# Varying a nanobody against a secretion sorting domain from Aequorivita

The target is a secretion system C-terminal sorting domain-containing protein from Aequorivita, possibly just one domain of it: MADLAGVNDNALANFSLSPNPASGRVNINTTVAGEKHVVVYDVLGKQVINTTVAGNELNISSLKAGVYMVSVTQNKVSATKKLIVQ

The starting binder is a nanobody of 122 residues: QVQLVESGGGVVQAGGSLRLSCAASGSTSNIFTMAWYRQAPGNVRRLVAAILTSDGRTNYEDSVRGRFTISRDNAENTVSLQMNSLKPEDTAIYYCNVNFFSADGDDVYPSWGQGTQVTVSS

Predicted starting complex, target first:
Amino acid sequence: MADLAGVNDNALANFSLSPNPASGRVNINTTVAGEKHVVVYDVLGKQVINTTVAGNELNISSLKAGVYMVSVTQNKVSATKKLIVQ
Amino acid sequence: QVQLVESGGGVVQAGGSLRLSCAASGSTSNIFTMAWYRQAPGNVRRLVAAILTSDGRTNYEDSVRGRFTISRDNAENTVSLQMNSLKPEDTAIYYCNVNFFSADGDDVYPSWGQGTQVTVSS
């Protein structure tokens, strides 16, 4: 099955967020270098960030403390991970 | 594994009401949200309403706010969508959704119901 969202299958090789929990910034690590399309949702599915990052660093300084879902798309492959913001 | 059973769809005249219901069974302990999505012909599936299992906070798509109410019955793991003042543009297949974290806690996974048709005639 292809993803509704990359239906949350973890198809991105070695996808991780660090640090997690994070404050201000978080690194989005994937095996393949290059641009990533990043959408962050709160736990109720409201989109709170929608951006493209050229490197690995995502600015999360706008986010209040809480739990978020970070959806990353790279080369038409997507996955979603939990992010804890402090 | 979570199984979702939807009910309550049908045909109704504009201005009418319907109540959708969805029962979740199976491994429900890691569910953190329950939601309704809808898909009109030729369109992508879009969020209609969501509710957190932890504290009952809700979110609604703007076009349904004030007309639709999502609610949850903790005892039966049931989520419902009360749809009032229905309009022809509410016509869609409505899907029950739950989201849970993977066993290691890092990944987010959805589960989906089969969908129930809602048709609002003018």

The site combines a target loop carrying Val43 and Leu44 with strand residues Met69, Thr80, Lys81 and Lys82. At the start, the binder's Phe32 in CDR1 rests against Val43 and Met69, while Ala50, Leu52 and Asn59 in CDR2 gather around Leu44. CDR3 runs alongside the target from Thr80 to Lys82. Nanobody numbering is sequential and follows no antibody scheme. All structures and binding effects here are computed predictions, and none is an experimental finding.

## Phe32 and the flanks of CDR3

What happens to predicted binding with p.Phe32Leu is that it goes down. The binder's Phe32 lies against the target's Val43 and Met69, and with leucine there the complex cannot be placed reliably. Leucine is still hydrophobic, so the likely loss is the broad, flat ring that spans both side chains. Phe32 stays.

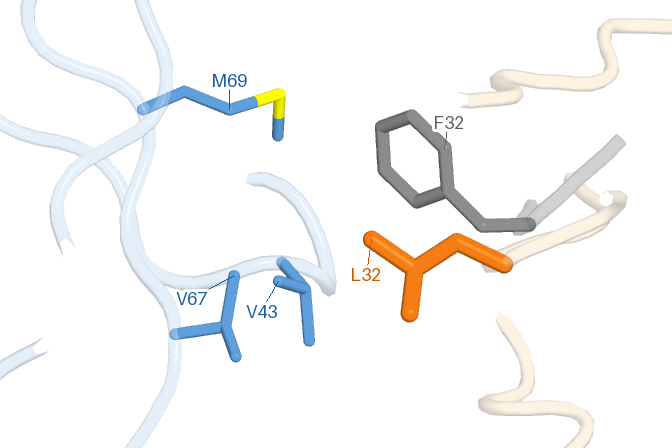
The p.Phe32Leu site with target Val43, Val67 and Met69, showing the old side chain in gray, the new one in orange and target residues in blue. The close-ups each come from a single predicted structure, whose polar contacts are dashed; the text goes by what most predictions agree on, which may be fewer bonds.

Per the model, binding after p.Pro110Ser moves upward. Pro110 in CDR3 has no consistent partner, whereas the backbone of Ser110 hydrogen-bonds to the target's Asn8. The nanobody also resettles: its Thr33 gains a hydrogen bond to the backbone of Val43, and its Val108 comes against Lys82. Removing proline frees a backbone NH and loosens the chain, which plausibly allows this fit. The variant becomes the best design so far.

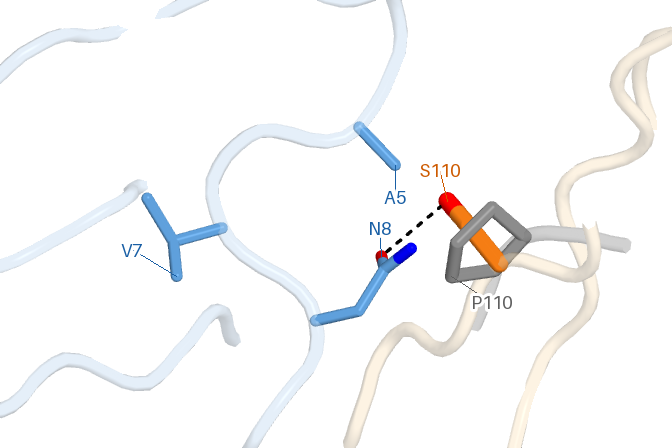
The p.Pro110Ser site with target Ala5, Val7 and Asn8.

If p.Phe101Gly is applied, binding is expected to fall sharply. The ring of Phe101 in CDR3 leans on the target's Lys82, whose long hydrocarbon stem suits an aromatic partner. Glycine offers nothing in its place, the binder moves, and the backbone of its Gly105 loses a hydrogen bond to Lys82. The ring probably both covers the lysine and braces the loop, and it is retained.

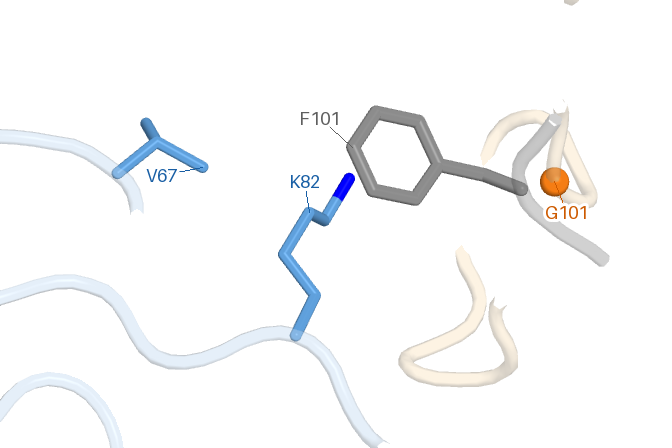
The p.Phe101Gly site with target Val67 and Lys82.

## Around the target's Val43, Leu44 and Asn10

With p.Arg57Val, predicted binding stays about where it is. Arg57 in CDR2 lies against the target's Leu44, which the shorter valine only grazes. Neither that contact nor the positive charge seems to contribute much. With no gain, the replacement is not carried forward.

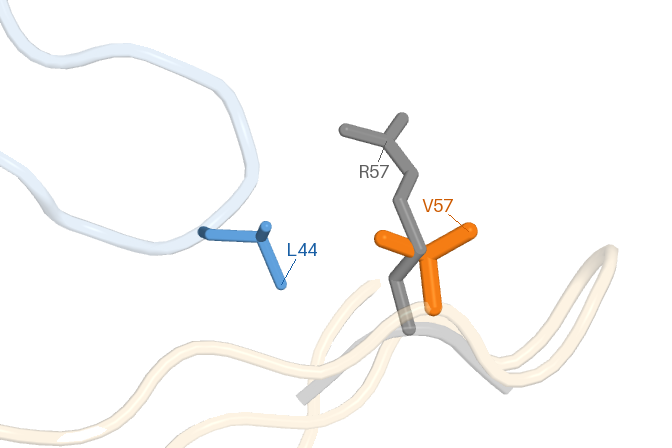
The p.Arg57Val site with target Leu44.

Modelled binding after p.Tyr109Ser moves downward relative to the best design so far. Tyr109 in CDR3 rests against the target's Asn10, while serine makes no lasting contact. Serine keeps a hydroxyl but gives up most of the side chain's bulk, which may help support this stretch of CDR3 quite apart from touching Asn10. Tyrosine remains.

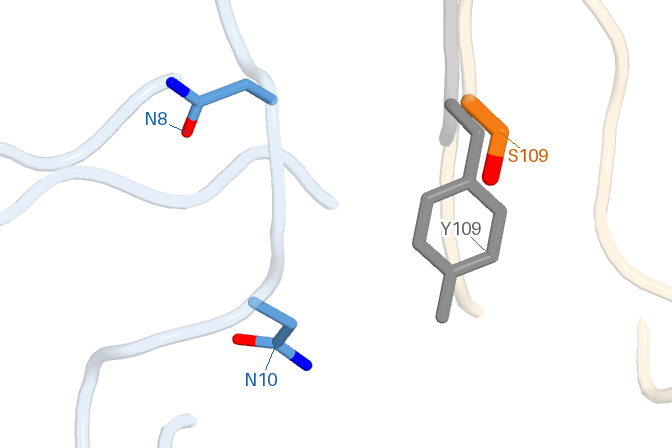
The p.Tyr109Ser site with target Asn8 and Asn10.

If p.Leu52Trp is introduced, the prediction is a large drop in binding. Leu52 in CDR2 nestles against the target's Val43 and Leu44, a natural match of nonpolar side chains. With tryptophan, no dependable arrangement of the complex emerges. Its fused rings are presumably too large for the space beside this loop, and the variant is set aside.

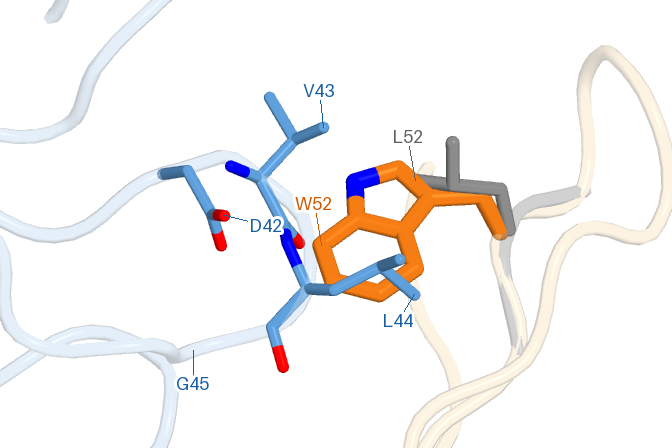
The p.Leu52Trp variant laid onto the earlier design's pose, with target Asp42, Val43, Leu44 and Gly45.

What p.Thr33Asp does to computed binding is lower it steeply. Thr33 in CDR1 hydrogen-bonds to the backbone of the target's Val43. Aspartate merely brushes Val43 and Leu44, and the nanobody changes position. A carboxylate cannot donate a hydrogen bond as the threonine hydroxyl can, and it is costly to bury beside hydrophobic residues. Either could account for the loss, and Thr33 is kept.

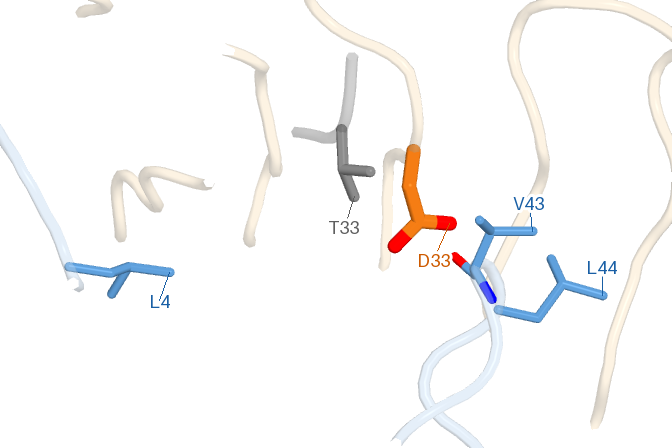
The p.Thr33Asp site with target Leu4, Val43 and Leu44.

Per the model, binding after p.Leu52Phe moves neither up nor down appreciably. Phenylalanine meets the target's Val43 and Leu44 just as leucine does, although the binder's Val108 loses touch with Lys82. Position 52 apparently has room for a single ring, which suggests that tryptophan's difficulty is size or shape rather than aromaticity. Leucine stays in place.

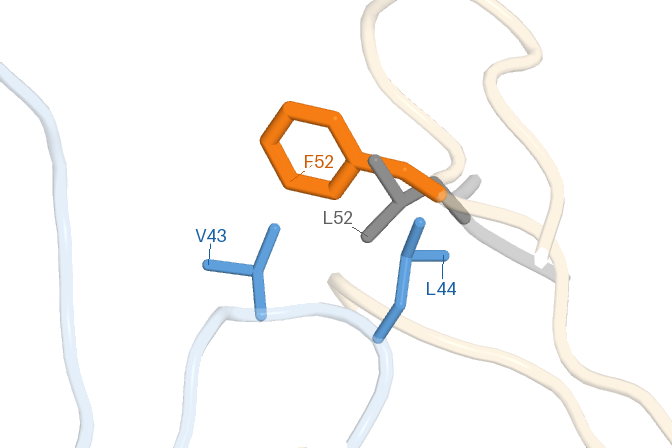
The p.Leu52Phe site with target Val43 and Leu44.

If p.Arg57Ile is applied, binding is expected to stay roughly flat. Like valine, isoleucine makes only glancing contact with the target's Leu44, where arginine lies against it. Two branched hydrophobic residues now give the same answer, so this looks like a tolerant position with little to gain from nonpolar character. Arg57 is retained.

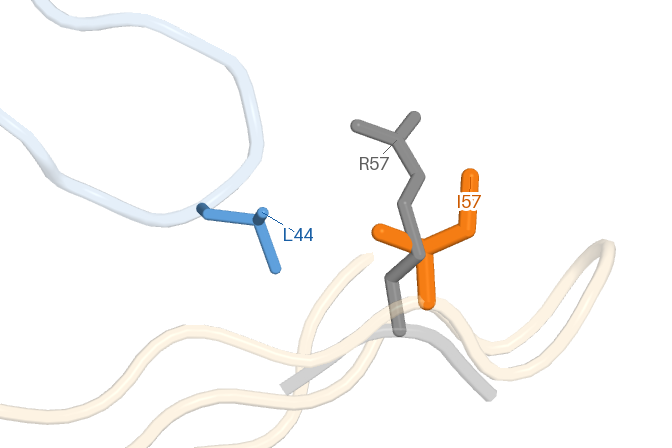
The p.Arg57Ile site with target Leu44.

## CDR3 and the patch from Leu44 to Met69

What happens to predicted binding with p.Asp106Glu is that it goes up. Both residues form the same main-chain hydrogen bond with the target's Lys82, so the contacts do not explain the gain. The longer side chain might place its charge more favorably near Lys81, or better suit an extended backbone, but no new salt bridge appears. Glu106 joins Ser110 in the best design so far.

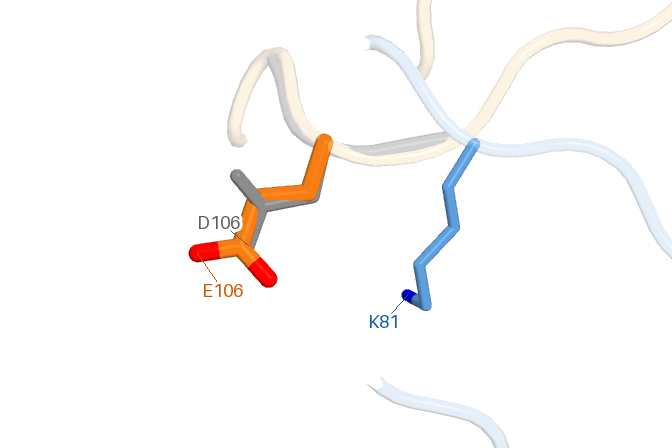
The p.Asp106Glu site with target Lys81.

Modelled binding after p.Asn99Arg holds about level. Asn99, at the base of CDR3, scarcely reaches the target's Met69, whereas arginine is long enough to lie against it. The added contact may be offset by the cost of confining a flexible, charged side chain near a nonpolar surface. Asparagine stays.

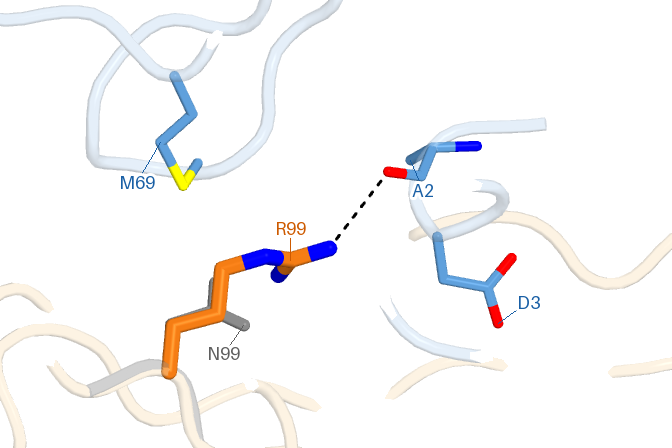
The p.Asn99Arg site with target Ala2, Asp3 and Met69.

If p.Ala50Phe is applied, computed binding drops a long way. The methyl group of Ala50 in CDR2 sits against the target's Leu44, and with phenylalanine the model finds no convincing way to seat the binder. The alanine probably forms the floor of a hollow that receives Leu44, and a ring would fill the space the target needs. Ala50 is kept.

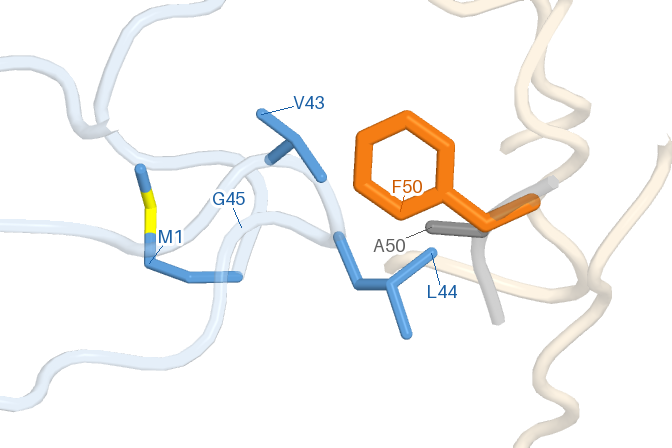
The p.Ala50Phe site with target Met1, Val43, Leu44 and Gly45.

With p.Phe32Tyr, predicted binding goes down. Tyrosine keeps phenylalanine's contact with the target's Met69 but lets go of Val43, and the neighboring Thr33 loses its hydrogen bond to the Val43 backbone. The binder's Phe101 gains contact with Met69, which does not make up the difference. Taken with the leucine variant, this suggests that the spot favors a ring without a polar tip, so Phe32 remains.

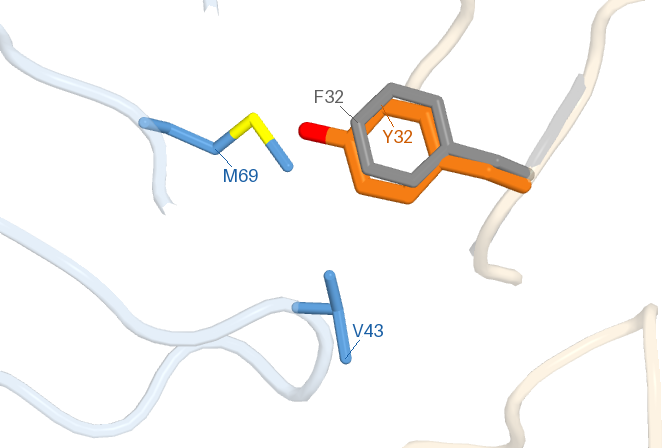
The p.Phe32Tyr site with target Val43 and Met69.

## The Thr80 to Lys82 strand and nearby contacts

Per the model, binding after p.Asp107Ser barely moves. Asp107 in CDR3 forms a salt bridge with the target's Lys81, while serine only skims Thr80 and Lys81. The binder also shifts, parting its Val108 from Lys81 and its Tyr109 from Asn10. That these losses cost so little is surprising, though a salt bridge open to water is often worth little. Asp107 stays, since serine brings no benefit.

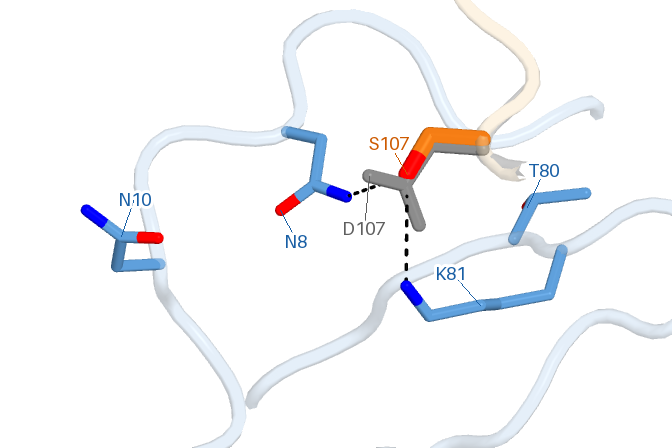
The p.Asp107Ser site with target Asn8, Asn10, Thr80 and Lys81.

If p.Val108Leu is introduced, binding is expected to fall heavily. Val108 is deeply engaged, touching the target's Met69, Thr80, Lys81 and Lys82, while its backbone hydrogen-bonds to Asn10 and to the backbone of Thr80. With leucine, the complex no longer has a reliable modelled structure. Valine is compact and favors an extended chain, so the longer leucine may crowd the site and pry the backbones apart. Valine is retained.

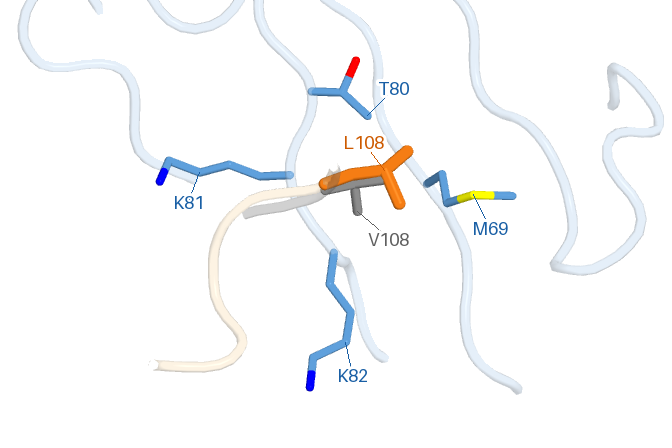
The p.Val108Leu site with target Met69, Thr80, Lys81 and Lys82.

What p.Leu52Val does to predicted binding is lower it. In the best design so far, Leu52 rests mainly on the target's Val43. Valine contacts Leu44 instead, and the binder's Arg57 loses its own contact with Leu44. Leucine and phenylalanine both reach Val43, so valine is probably too short for the job, and it is not adopted.

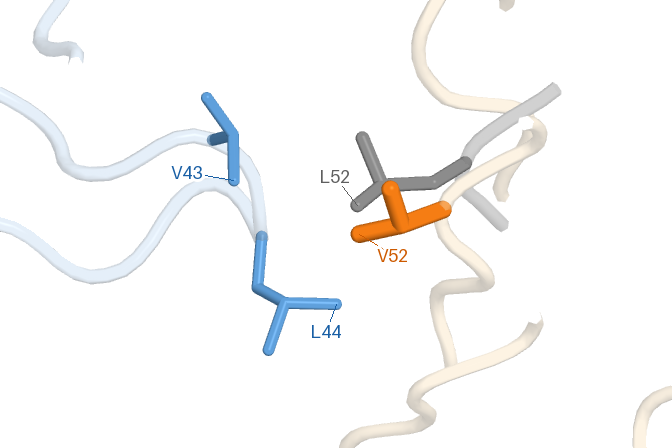
The p.Leu52Val site with target Val43 and Leu44.

Modelled binding after p.Tyr109Leu moves neither clearly up nor down. Leucine, like serine before it, gives up tyrosine's contact with the target's Asn10, yet here there is no evident penalty. That contact alone therefore cannot explain the serine result. Bulk or nonpolar character at this position may matter more, perhaps for the shape of CDR3. Tyr109 stays.

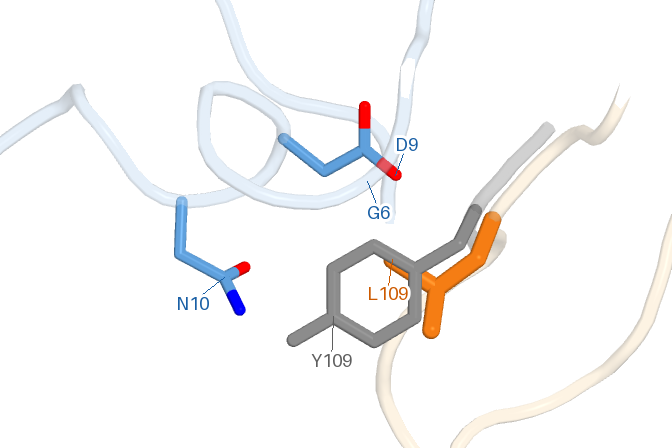
The p.Tyr109Leu site with target Gly6, Asp9 and Asn10.

If p.Phe101Tyr is applied, the model expects binding to go up. Tyrosine lies against the target's Lys82 as phenylalanine does, preserving the ring that glycine removes. The contacts give no specific reason for the improvement, although a hydroxyl may suit the partly polar surroundings of a lysine. This replacement is carried forward.

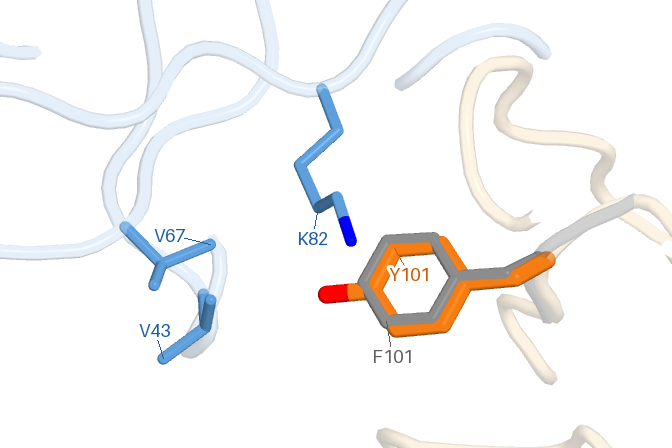
The p.Phe101Tyr site with target Val43, Val67 and Lys82.

## The assembled interface

The best design overall is p.Phe101Tyr/p.Asp106Glu/p.Pro110Ser, with this sequence: QVQLVESGGGVVQAGGSLRLSCAASGSTSNIFTMAWYRQAPGNVRRLVAAILTSDGRTNYEDSVRGRFTISRDNAENTVSLQMNSLKPEDTAIYYCNVNFYSADGEDVYSSWGQGTQVTVSS

It is predicted to bind far better than the starting nanobody, and its interface is modelled with confidence. All three replacements lie in CDR3. In this complex, Ser110 hydrogen-bonds to the backbone of the target's Leu4 rather than to Asn8, so its exact partner is uncertain. The binder's Tyr109 lies against Asp9 and Asn10, and framework residues Tyr37, Arg45 and Trp112 meet the target's N-terminal Leu4, Met1 and Gly6, respectively.

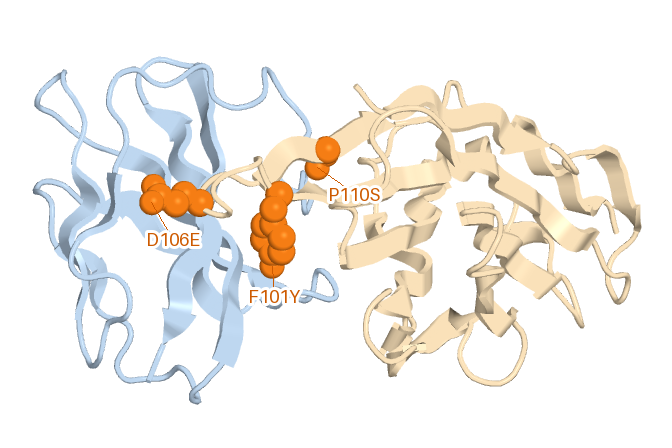
The whole final complex, with the target in pale blue, the binder in pale orange and the side chains that differ from the start as orange spheres.

## What the target wants from a binder

Around the target's Val43, Leu44 and Met69, the predictions favor a closely sized, mostly nonpolar surface. On the binder, that means phenylalanine at 32, a neutral hydrogen-bonding threonine at 33, a small alanine at 50, and leucine or phenylalanine at 52. They argue against leucine or tyrosine at 32, aspartate at 33, a bulky ring at 50, and either tryptophan or valine at 52.

Along the target's Thr80 to Lys82, they favor a CDR3 that pairs backbone to backbone, with a compact valine at 108 and an aromatic ring at 101, tyrosine being the best tried. Glutamate is preferred to aspartate at 106 and serine to proline at 110, while 109 does better with tyrosine or leucine than with serine. Positions 57, 99 and 107 tolerate the replacements tried, even at the cost of the salt bridge to Lys81. In CDR3, the changes most to avoid for predicted binding are stripping the ring from 101 and lengthening the side chain at 108.